Target, the small subunit of a bacterial 3-isopropylmalate dehydratase: MIVEGSVLAIPRANIDTDQIIPARYLTRIDAAGMGVHLFEGMPDGERLLAQHPGASIVVTGENFGCGSSREHAAWALLDRGFKAVIAPSFARIFHENAYTNALVPVIVPQTIVDGLMSARHIAIDVDGETLRADGGEPIPFGLDALRKHFILGGGFLNYLNAKIPAVRAWEAAR

Starting design, an 82-residue minibinder: PSIVLKHIIDMTTLVNKGNYEALREAIKEFAKELEKYFGADKVEKLKKKLLKVVDKFEDGEYEPKQAIMDIVAIIFAFFEEN

Co-folded model of the target and the binder:
Amino acid sequence: MIVEGSVLAIPRANIDTDQIIPARYLTRIDAAGMGVHLFEGMPDGERLLAQHPGASIVVTGENFGCGSSREHAAWALLDRGFKAVIAPSFARIFHENAYTNALVPVIVPQTIVDGLMSARHIAIDVDGETLRADGGEPIPFGLDALRKHFILGGGFLNYLNAKIPAVRAWEAAR
Amino acid sequence: PSIVLKHIIDMTTLVNKGNYEALREAIKEFAKELEKYFGADKVEKLKKKLLKVVDKFEDGEYEPKQAIMDIVAIIFAFFEEN
Repeated sequence: MIVEGSVLAIPRANIDTDQIIPARYLTRIDAAGMGVHLFEGMPDGERLLAQHPGASIVVTGENFGCGSSREHAAWALLDRGFKAVIAPSFARIFHENAYTNALVPVIVPQTIVDGLMSARHIAIDVDGETLRADGGEPIPFGLDALRKHFILGGGFLNYLNAKIPAVRAWEAAR
Repeated sequence: PSIVLKHIIDMTTLVNKGNYEALREAIKEFAKELEKYFGADKVEKLKKKLLKVVDKFEDGEYEPKQAIMDIVAIIFAFFEEN
């Protein structure tokens, strides 16, 4: 699985879930239409998105997705067309929500993140756990060995749905 | 109803109660039932993976949701691989 696209660089630490998706949208039960509200909690959010139309990779500072635990932050990113976030670290609950929703959470050291802020295009090899900026040298990263399969399956529910036939076949045959 | 789903529901209930010993016993009972169909070596590997999740959950490394998701993912992968 290759995840690739142009970059939206946000060189800021501690971008919280209110900045990603304002709390007034938390009553929604699915991801549909949430992408239009992405980064509404940031003063410059609309401008950043307008300057990077069609961007699918976020490159940002440490502790991305901090604050309250809301799956809506991952939904807003995905519905807007983002496929991955590259940061020095993620808040714990956002990190888990990214895996379960197949938003690729790439952790690399701050010094590498700083170099990626000027990249125009990034290609992420999810299986190989490497990325390349602008066709450059491969940069390794790590994914949780189990949760990587949630990404490869298109999210936790899709991962389970793809495996149900094997479970049903065993139950019918026994 | 699905036999696998029934076992997963029972394990989920025990995760949410924080009953680590009952959860380990539920995993062992599920593994013993599967030995009839897959052979002891494959099922022992499954059982060890599931019990490792319980150890991490008991040690505070996992929230209940993460423990449940890992248990379900490991069980479903077992049926696909075997």

The site on the target is mostly helical. Leu146, Phe150, Phe156, Tyr159, Leu160, Val167 and Trp170 form a largely nonpolar surface, bordered by Arg147 and Lys163. Arg92, Glu96 and Thr100 lie toward one end, and Glu171 and Arg174 toward the other.

The binder lays helix 4 along this surface, and the preceding loop reaches the target's Arg92. The binder's N-terminus and the end of helix 2 gather around the target's Trp170, Glu171 and Arg174. All structures and binding effects described here are computed, not measured.

## Candidate 1: I3Q

The predicted affinity conferred by I3Q trails that of the running best, here the starting design. Ile3, in binder helix 1, rests against the target's Arg174 and makes a backbone hydrogen bond to its Glu171. The glutamine variant has no reliable modelled placement. Since glutamine offers the same backbone, the likelier cost is the loss of nonpolar contact with the arginine.

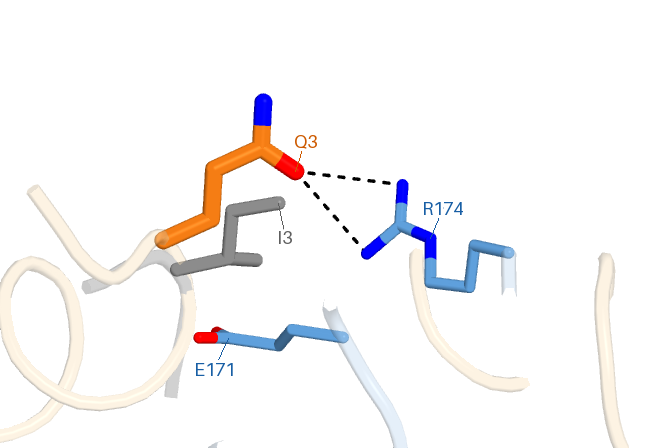
I3Q, with the old side chain in gray, the new one in orange, and the target's Glu171 and Arg174 in blue. Only one of the repeated predictions is pictured each time, with dashes for its possible hydrogen bonds; the text counts only contacts that most of the models share.

## Candidate 2: F79G

Summary for F79G: a predicted setback. Phe79, in binder helix 4, covers the target's Ala166, Val167 and Trp170, and without it the binding geometry is uncertain. Glycine removes the whole ring and also tends to destabilize helices, so either effect could be responsible.

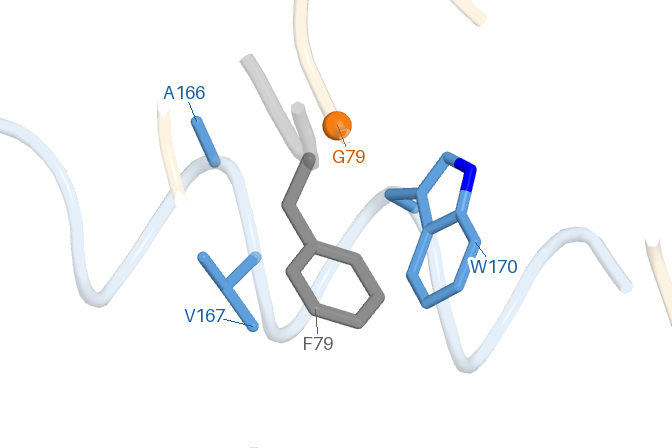
F79G beside the target's Ala166, Val167 and Trp170.

## Candidate 3: Y37R + E61D + F79W

According to the structural model, Y37R + E61D + F79W decreases binding to the target. In the running best, binder Tyr37 contacts target Trp170 and Arg174, binder Glu61 makes a backbone hydrogen bond to target Arg92, and binder Phe79 also meets Trp170. No dependable complex emerges for the candidate. An arginine might repel Arg174, and tryptophan might be too bulky at 79, but the effects cannot be separated.

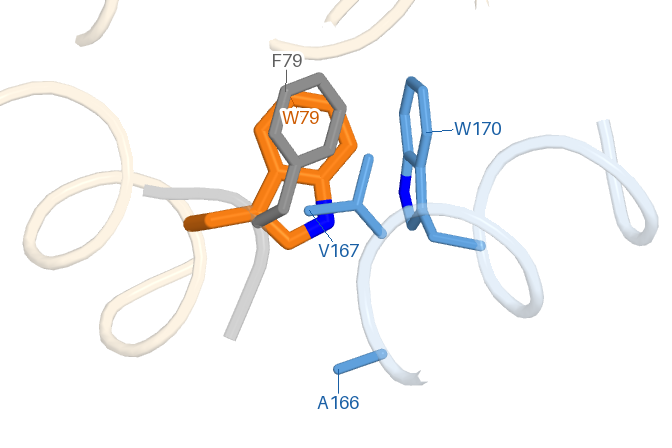
F79W with the target's Ala166, Val167 and Trp170.

## Candidate 4: K65N

With K65N, the computed affinity roughly equals that of the running best. Lys65, in binder helix 4, only grazes the target's Glu71 and Asn97, and asparagine makes no consistent contact. There seems to be little to lose here in this design. The mutation is not kept.

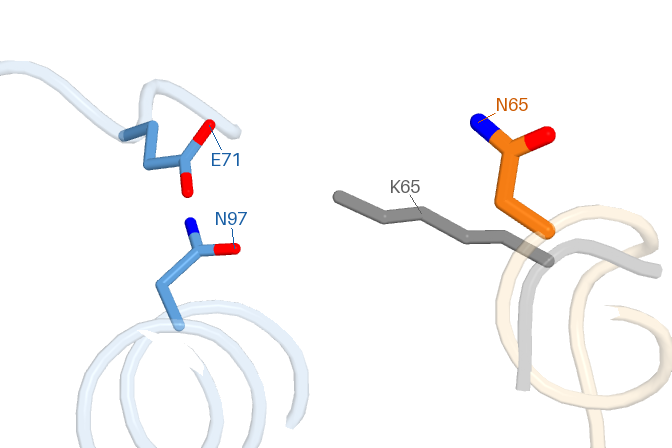
K65N near the target's Glu71 and Asn97.

## Candidate 5: Y62W + F76E + F79M

Summary for Y62W + F76E + F79M: a setback in predicted binding. The binder's Tyr62 has only marginal contacts, but its Phe76 lies on the target's Leu160, Lys163 and Val167, next to the patch under binder Phe79. The candidate cannot be placed with confidence. A carboxylate on that mostly nonpolar surface is a plausible cause, though the other mutations may contribute.

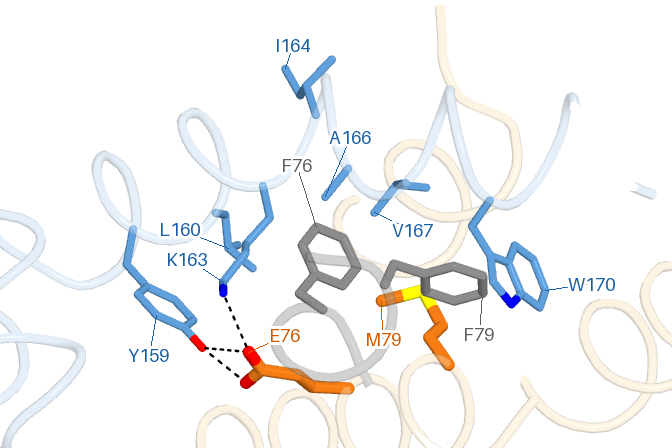
F76E + F79M with the target's Leu160, Lys163, Val167, Trp170 and their neighbours.

## Candidate 6: Y62I

According to the structural model, Y62I increases binding to the target. Tyr62, in the binder loop before helix 4, brushes the target's Arg92 and Arg147, and isoleucine touches its Glu96 and Arg147 just as lightly. Farther away, binder Phe76 gains contact with target Ile164. The local contacts do not explain the gain, which may reflect a small shift in how the binder sits. Y62I is carried forward.

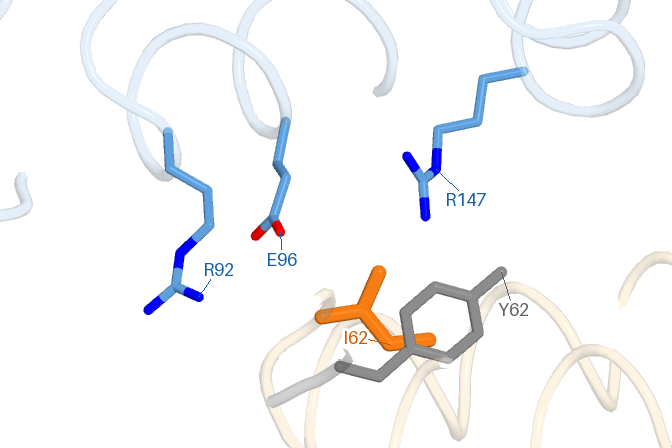
Y62I near the target's Arg92, Glu96 and Arg147.

## Candidate 7: M69D

The expected affinity conferred by M69D falls far below that of the running best. Met69 extends from binder helix 4 onto the target's Thr100 and Phe156, whereas the aspartate variant yields no trustworthy arrangement. A short, charged side chain probably leaves that space unfilled and is costly to remove from water.

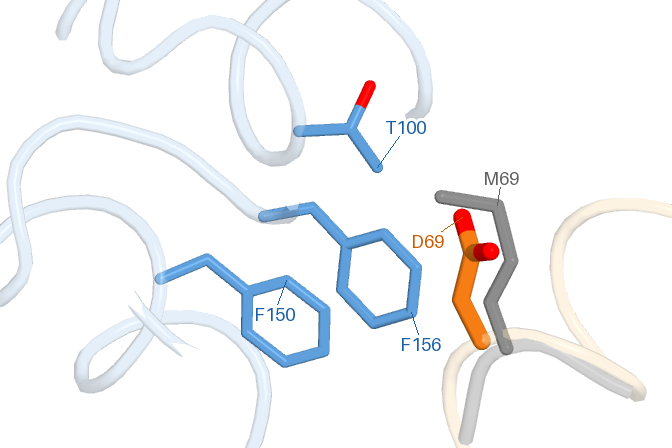
M69D with the target's Thr100, Phe150 and Phe156.

## Candidate 8: E80S

Summary for E80S: a neutral change in the prediction. Glu80, late in binder helix 4, lies against the target's Lys163 and forms a salt bridge with it. Serine keeps the contact without the charge pairing, which suggests that this salt bridge is dispensable. Glu80 stays.

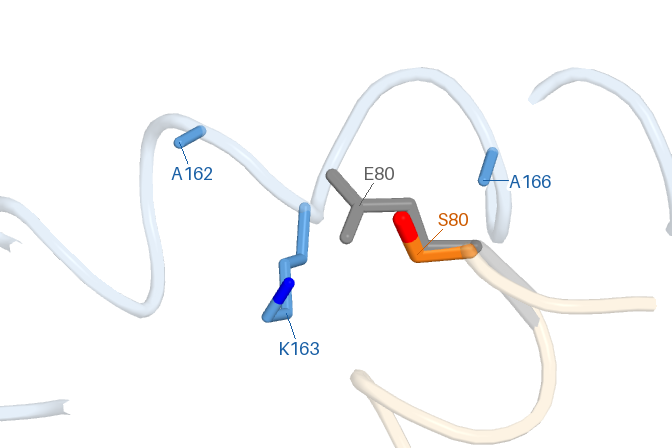
E80S beside the target's Ala162, Lys163 and Ala166.

## Candidate 9: F76H

In the structural model, F76H sharply decreases binding to the target. The binder's Phe76 sits among the target's Leu160, Lys163, Ile164 and Val167, and with histidine there is no well-defined complex. Histidine is aromatic too, but its ring nitrogens favor hydrogen-bond partners that this patch probably cannot supply.

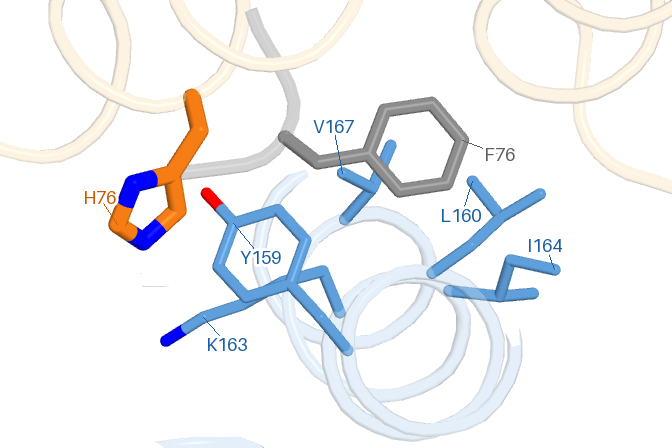
F76H among the target's Tyr159, Leu160, Lys163, Ile164 and Val167.

## Candidate 10: Q66M

The predicted affinity conferred by Q66M exceeds that of the running best. Gln66, early in binder helix 4, lies against the target's Glu96 and Arg147. Methionine keeps both contacts and also reaches target Thr100. Its flexible, nonpolar chain likely suits the threonine's methyl group and the carbon stems of the charged residues better than an amide does. Q66M is carried forward.

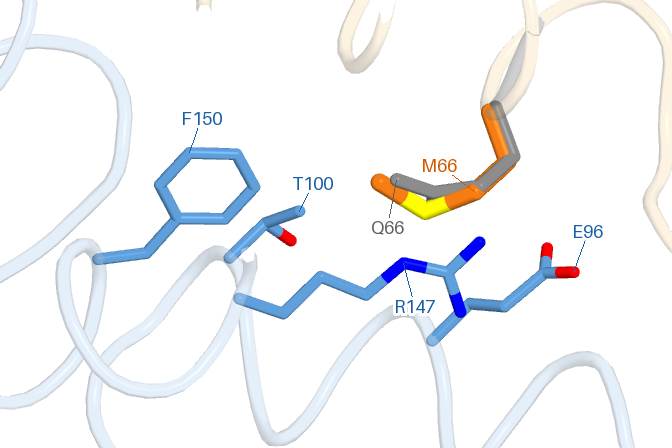
Q66M with the target's Glu96, Thr100, Arg147 and Phe150.

## Candidate 11: Y37F + G60A + D70S

Summary for Y37F + G60A + D70S: a computed setback. Binder Phe37 still contacts target Trp170 and Arg174, and binder Ala60 keeps glycine's backbone hydrogen bond to target Arg92. At binder position 70, serine gives up the salt bridge to target Arg147 and most of the contact with Leu146. The backbone hydrogen bond between binder Ala73 and target Tyr159 also disappears. These losses point toward D70S, although it is not tested alone.

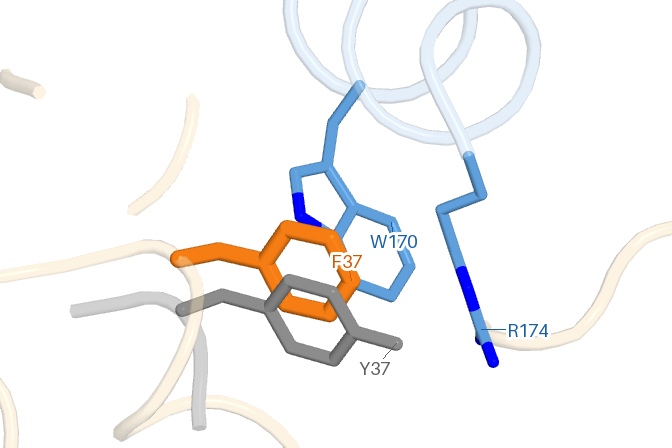
Y37F against the target's Trp170 and Arg174.

## Candidate 12: E80L

According to the structural model, E80L greatly decreases binding to the target. The binder's Glu80 pairs with the target's Lys163, while the leucine variant finds no reliable position. Losing the salt bridge is an insufficient explanation, since serine loses it harmlessly. A bulky nonpolar group may be unsuitable here, but the contacts do not account for so large a drop.

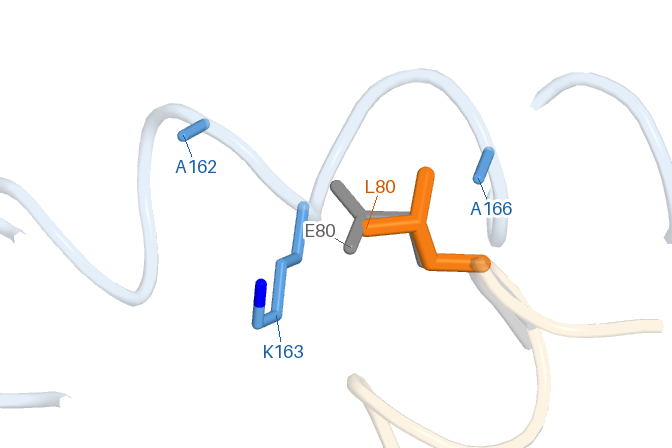
E80L beside the target's Ala162, Lys163 and Ala166.

## Candidate 13: F76Y

The modelled affinity with F76Y about matches that of the running best. Tyrosine meets the same target residues as phenylalanine: Leu160, Lys163, Ile164 and Val167. Unlike histidine, it keeps an all-carbon ring and confines its polarity to the tip, which may be why it is tolerated. It is not adopted.

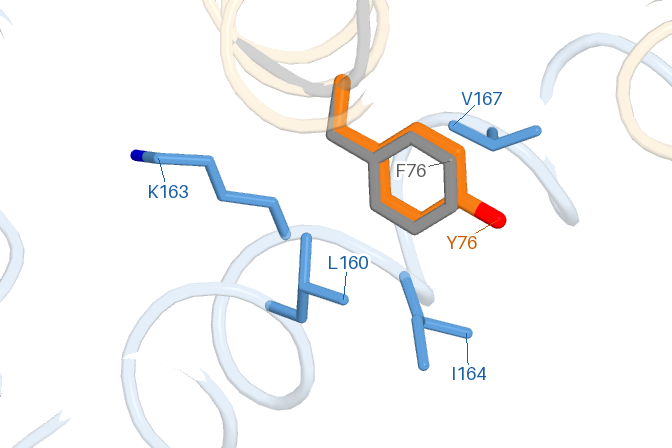
F76Y among the target's Leu160, Lys163, Ile164 and Val167.

## Candidate 14: F76V

Summary for F76V: a predicted improvement. Valine keeps contact with the target's Leu160, Lys163 and Val167 but no longer reaches Ile164, and binder Val4 loses its packing against target Glu171. These losses do not explain a gain. Perhaps a smaller hydrophobic group lets helix 4 settle more comfortably. Taken with the other variants, this suggests that nonpolar character matters more at 76 than a ring does. F76V is carried forward.

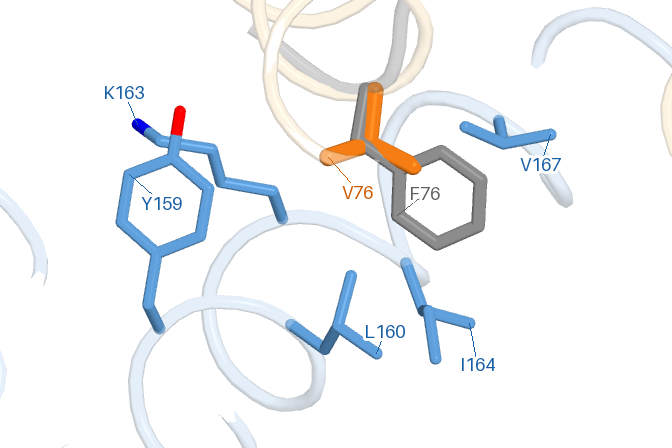
F76V among the target's Tyr159, Leu160, Lys163, Ile164 and Val167.

## Candidate 15: I3N + V4N + M69L

The structural model indicates that I3N + V4N + M69L strongly decreases binding. The binder's Ile3 and Val4 together cover the target's Val167, Trp170 and Arg174 and make backbone hydrogen bonds to its Glu171. Binder Met69 rests on target Thr100 and Phe156. The candidate's placement is unresolved. Polar side chains at 3 and 4 plausibly weaken the packing, echoing I3Q, but a branched leucine at 69 may also fit poorly.

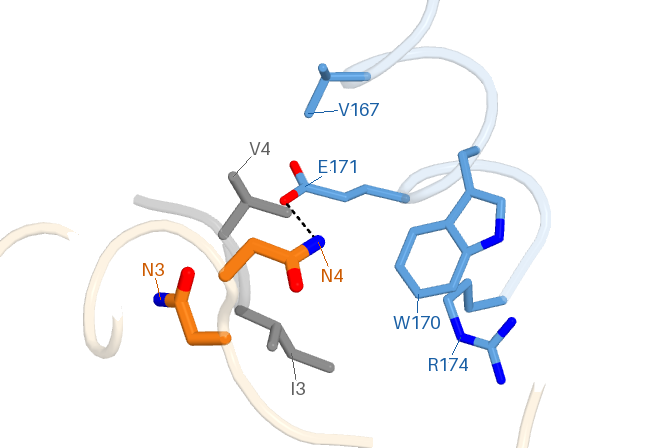
I3N + V4N with the target's Val167, Trp170, Glu171 and Arg174.

## Candidate 16: E63D

The computed affinity conferred by E63D trails that of the running best. Glu63, in the binder loop, leans on the target's Ile93. The shorter aspartate instead puts its negative charge near target Glu96, and binder Met66 loses contact with target Thr100. Repulsion between the carboxylates likely disturbs this end of the interface.

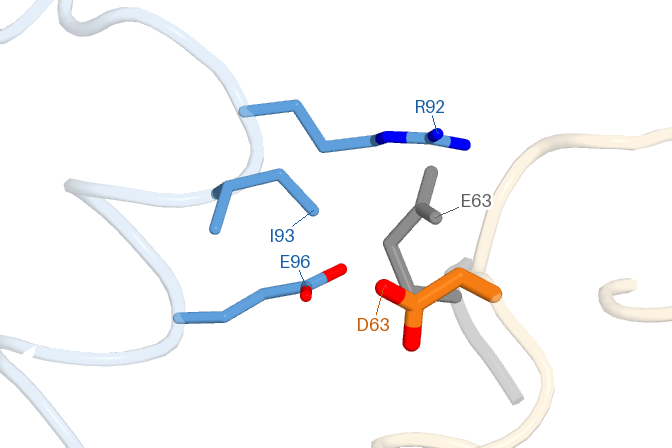
E63D near the target's Arg92, Ile93 and Glu96.

## Candidate 17: E61Q + K65E + E80K

Summary for E61Q + K65E + E80K: a large predicted setback. In the running best, binder Lys65 now forms a salt bridge with target Glu71, as binder Glu80 does with target Lys163. Binder Glu61 makes a backbone hydrogen bond to target Arg92. No convincing complex is obtained for the candidate. The charge reversals could turn both salt bridges into repulsions, although no single mutation can be blamed.

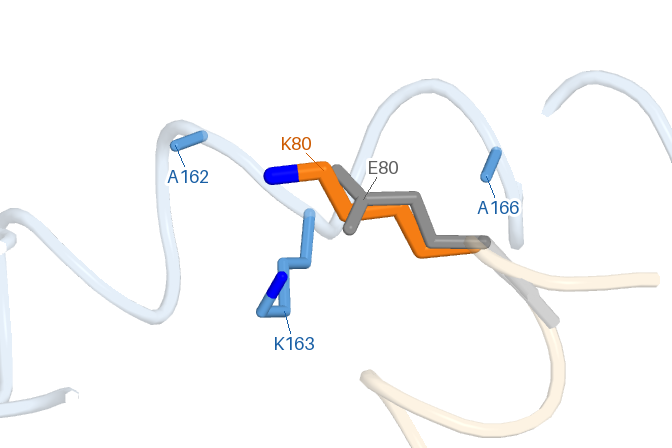
E80K, laid onto the earlier design's pose, with the target's Ala162, Lys163 and Ala166.

## Candidate 18: P1S + L5M + E63S

According to the structural model, P1S + L5M + E63S increases binding to the target. Binder Ser1 loses proline's backbone hydrogen bond to target Arg174 and only skims that residue and Glu171. Position 5, in binder helix 1, has no persistent target contact before or after. Binder Ser63 trades contact with target Ile93 for backbone and side-chain hydrogen bonds to Glu96. A neutral donor where aspartate meets a like charge is the likeliest source of the gain, though it is not isolated. All three mutations are kept.

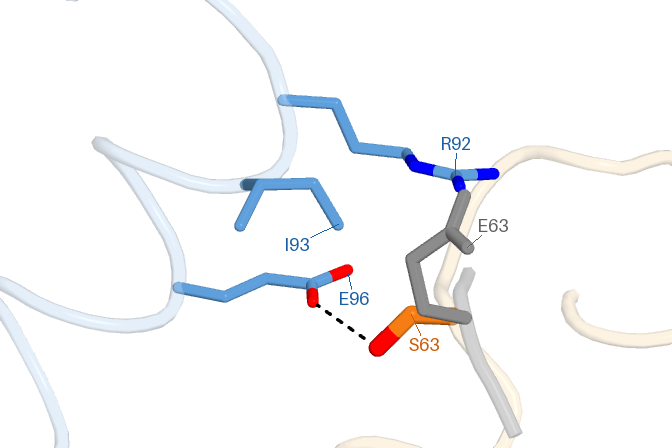
E63S near the target's Arg92, Ile93 and Glu96.

## The overall best

Candidate 18 is the overall best, carrying P1S + L5M + Y62I + E63S + Q66M + F76V. It is predicted to bind far better than the starting design, and its interface is modelled with confidence.

Final sequence: SSIVMKHIIDMTTLVNKGNYEALREAIKEFAKELEKYFGADKVEKLKKKLLKVVDKFEDGEISPKMAIMDIVAIIVAFFEEN

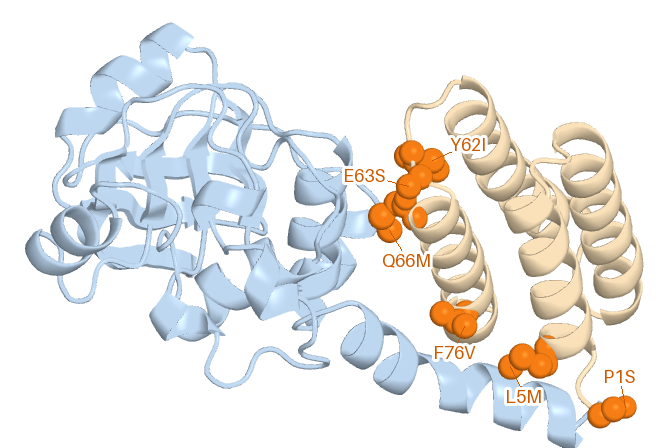
The final complex, with the target in pale blue, the binder in pale orange, and side chains that differ from the start as orange spheres.

## What this target wants

The predictions favor a nonpolar face on binder helix 4. Met66 and Met69 meet the target's Thr100, while Met69, Val72 and Ala73 together cover its Leu146, Phe150, Phe156 and Tyr159. At binder position 76, valine does best of the residues tried, with phenylalanine and tyrosine acceptable. The target's Trp170 is surrounded by the binder's Val4, Leu34, Tyr37, Phe38 and Phe79, with Ile3 close by, and the results favor keeping this cluster hydrophobic.

Around that core, the predictions favor polar groups that complement the target's charges: binder Ser63 with target Glu96, binder Asp70 with target Arg147, and the binder's N-terminal backbone with target Glu171. The support for Ser63 and Asp70 comes from combined mutations. In the binder, isoleucine is preferred to tyrosine at 62, and either glutamate or serine serves at 80.

The binder changes predicted to hurt on their own are glutamine at 3, aspartate at 63 or 69, histidine at 76, glycine at 79 and leucine at 80. More broadly, the predictions argue against charged or strongly polar groups on the hydrophobic face, and against like charges opposite the target's Glu96 or, less certainly, its Glu71, Lys163 and Arg174.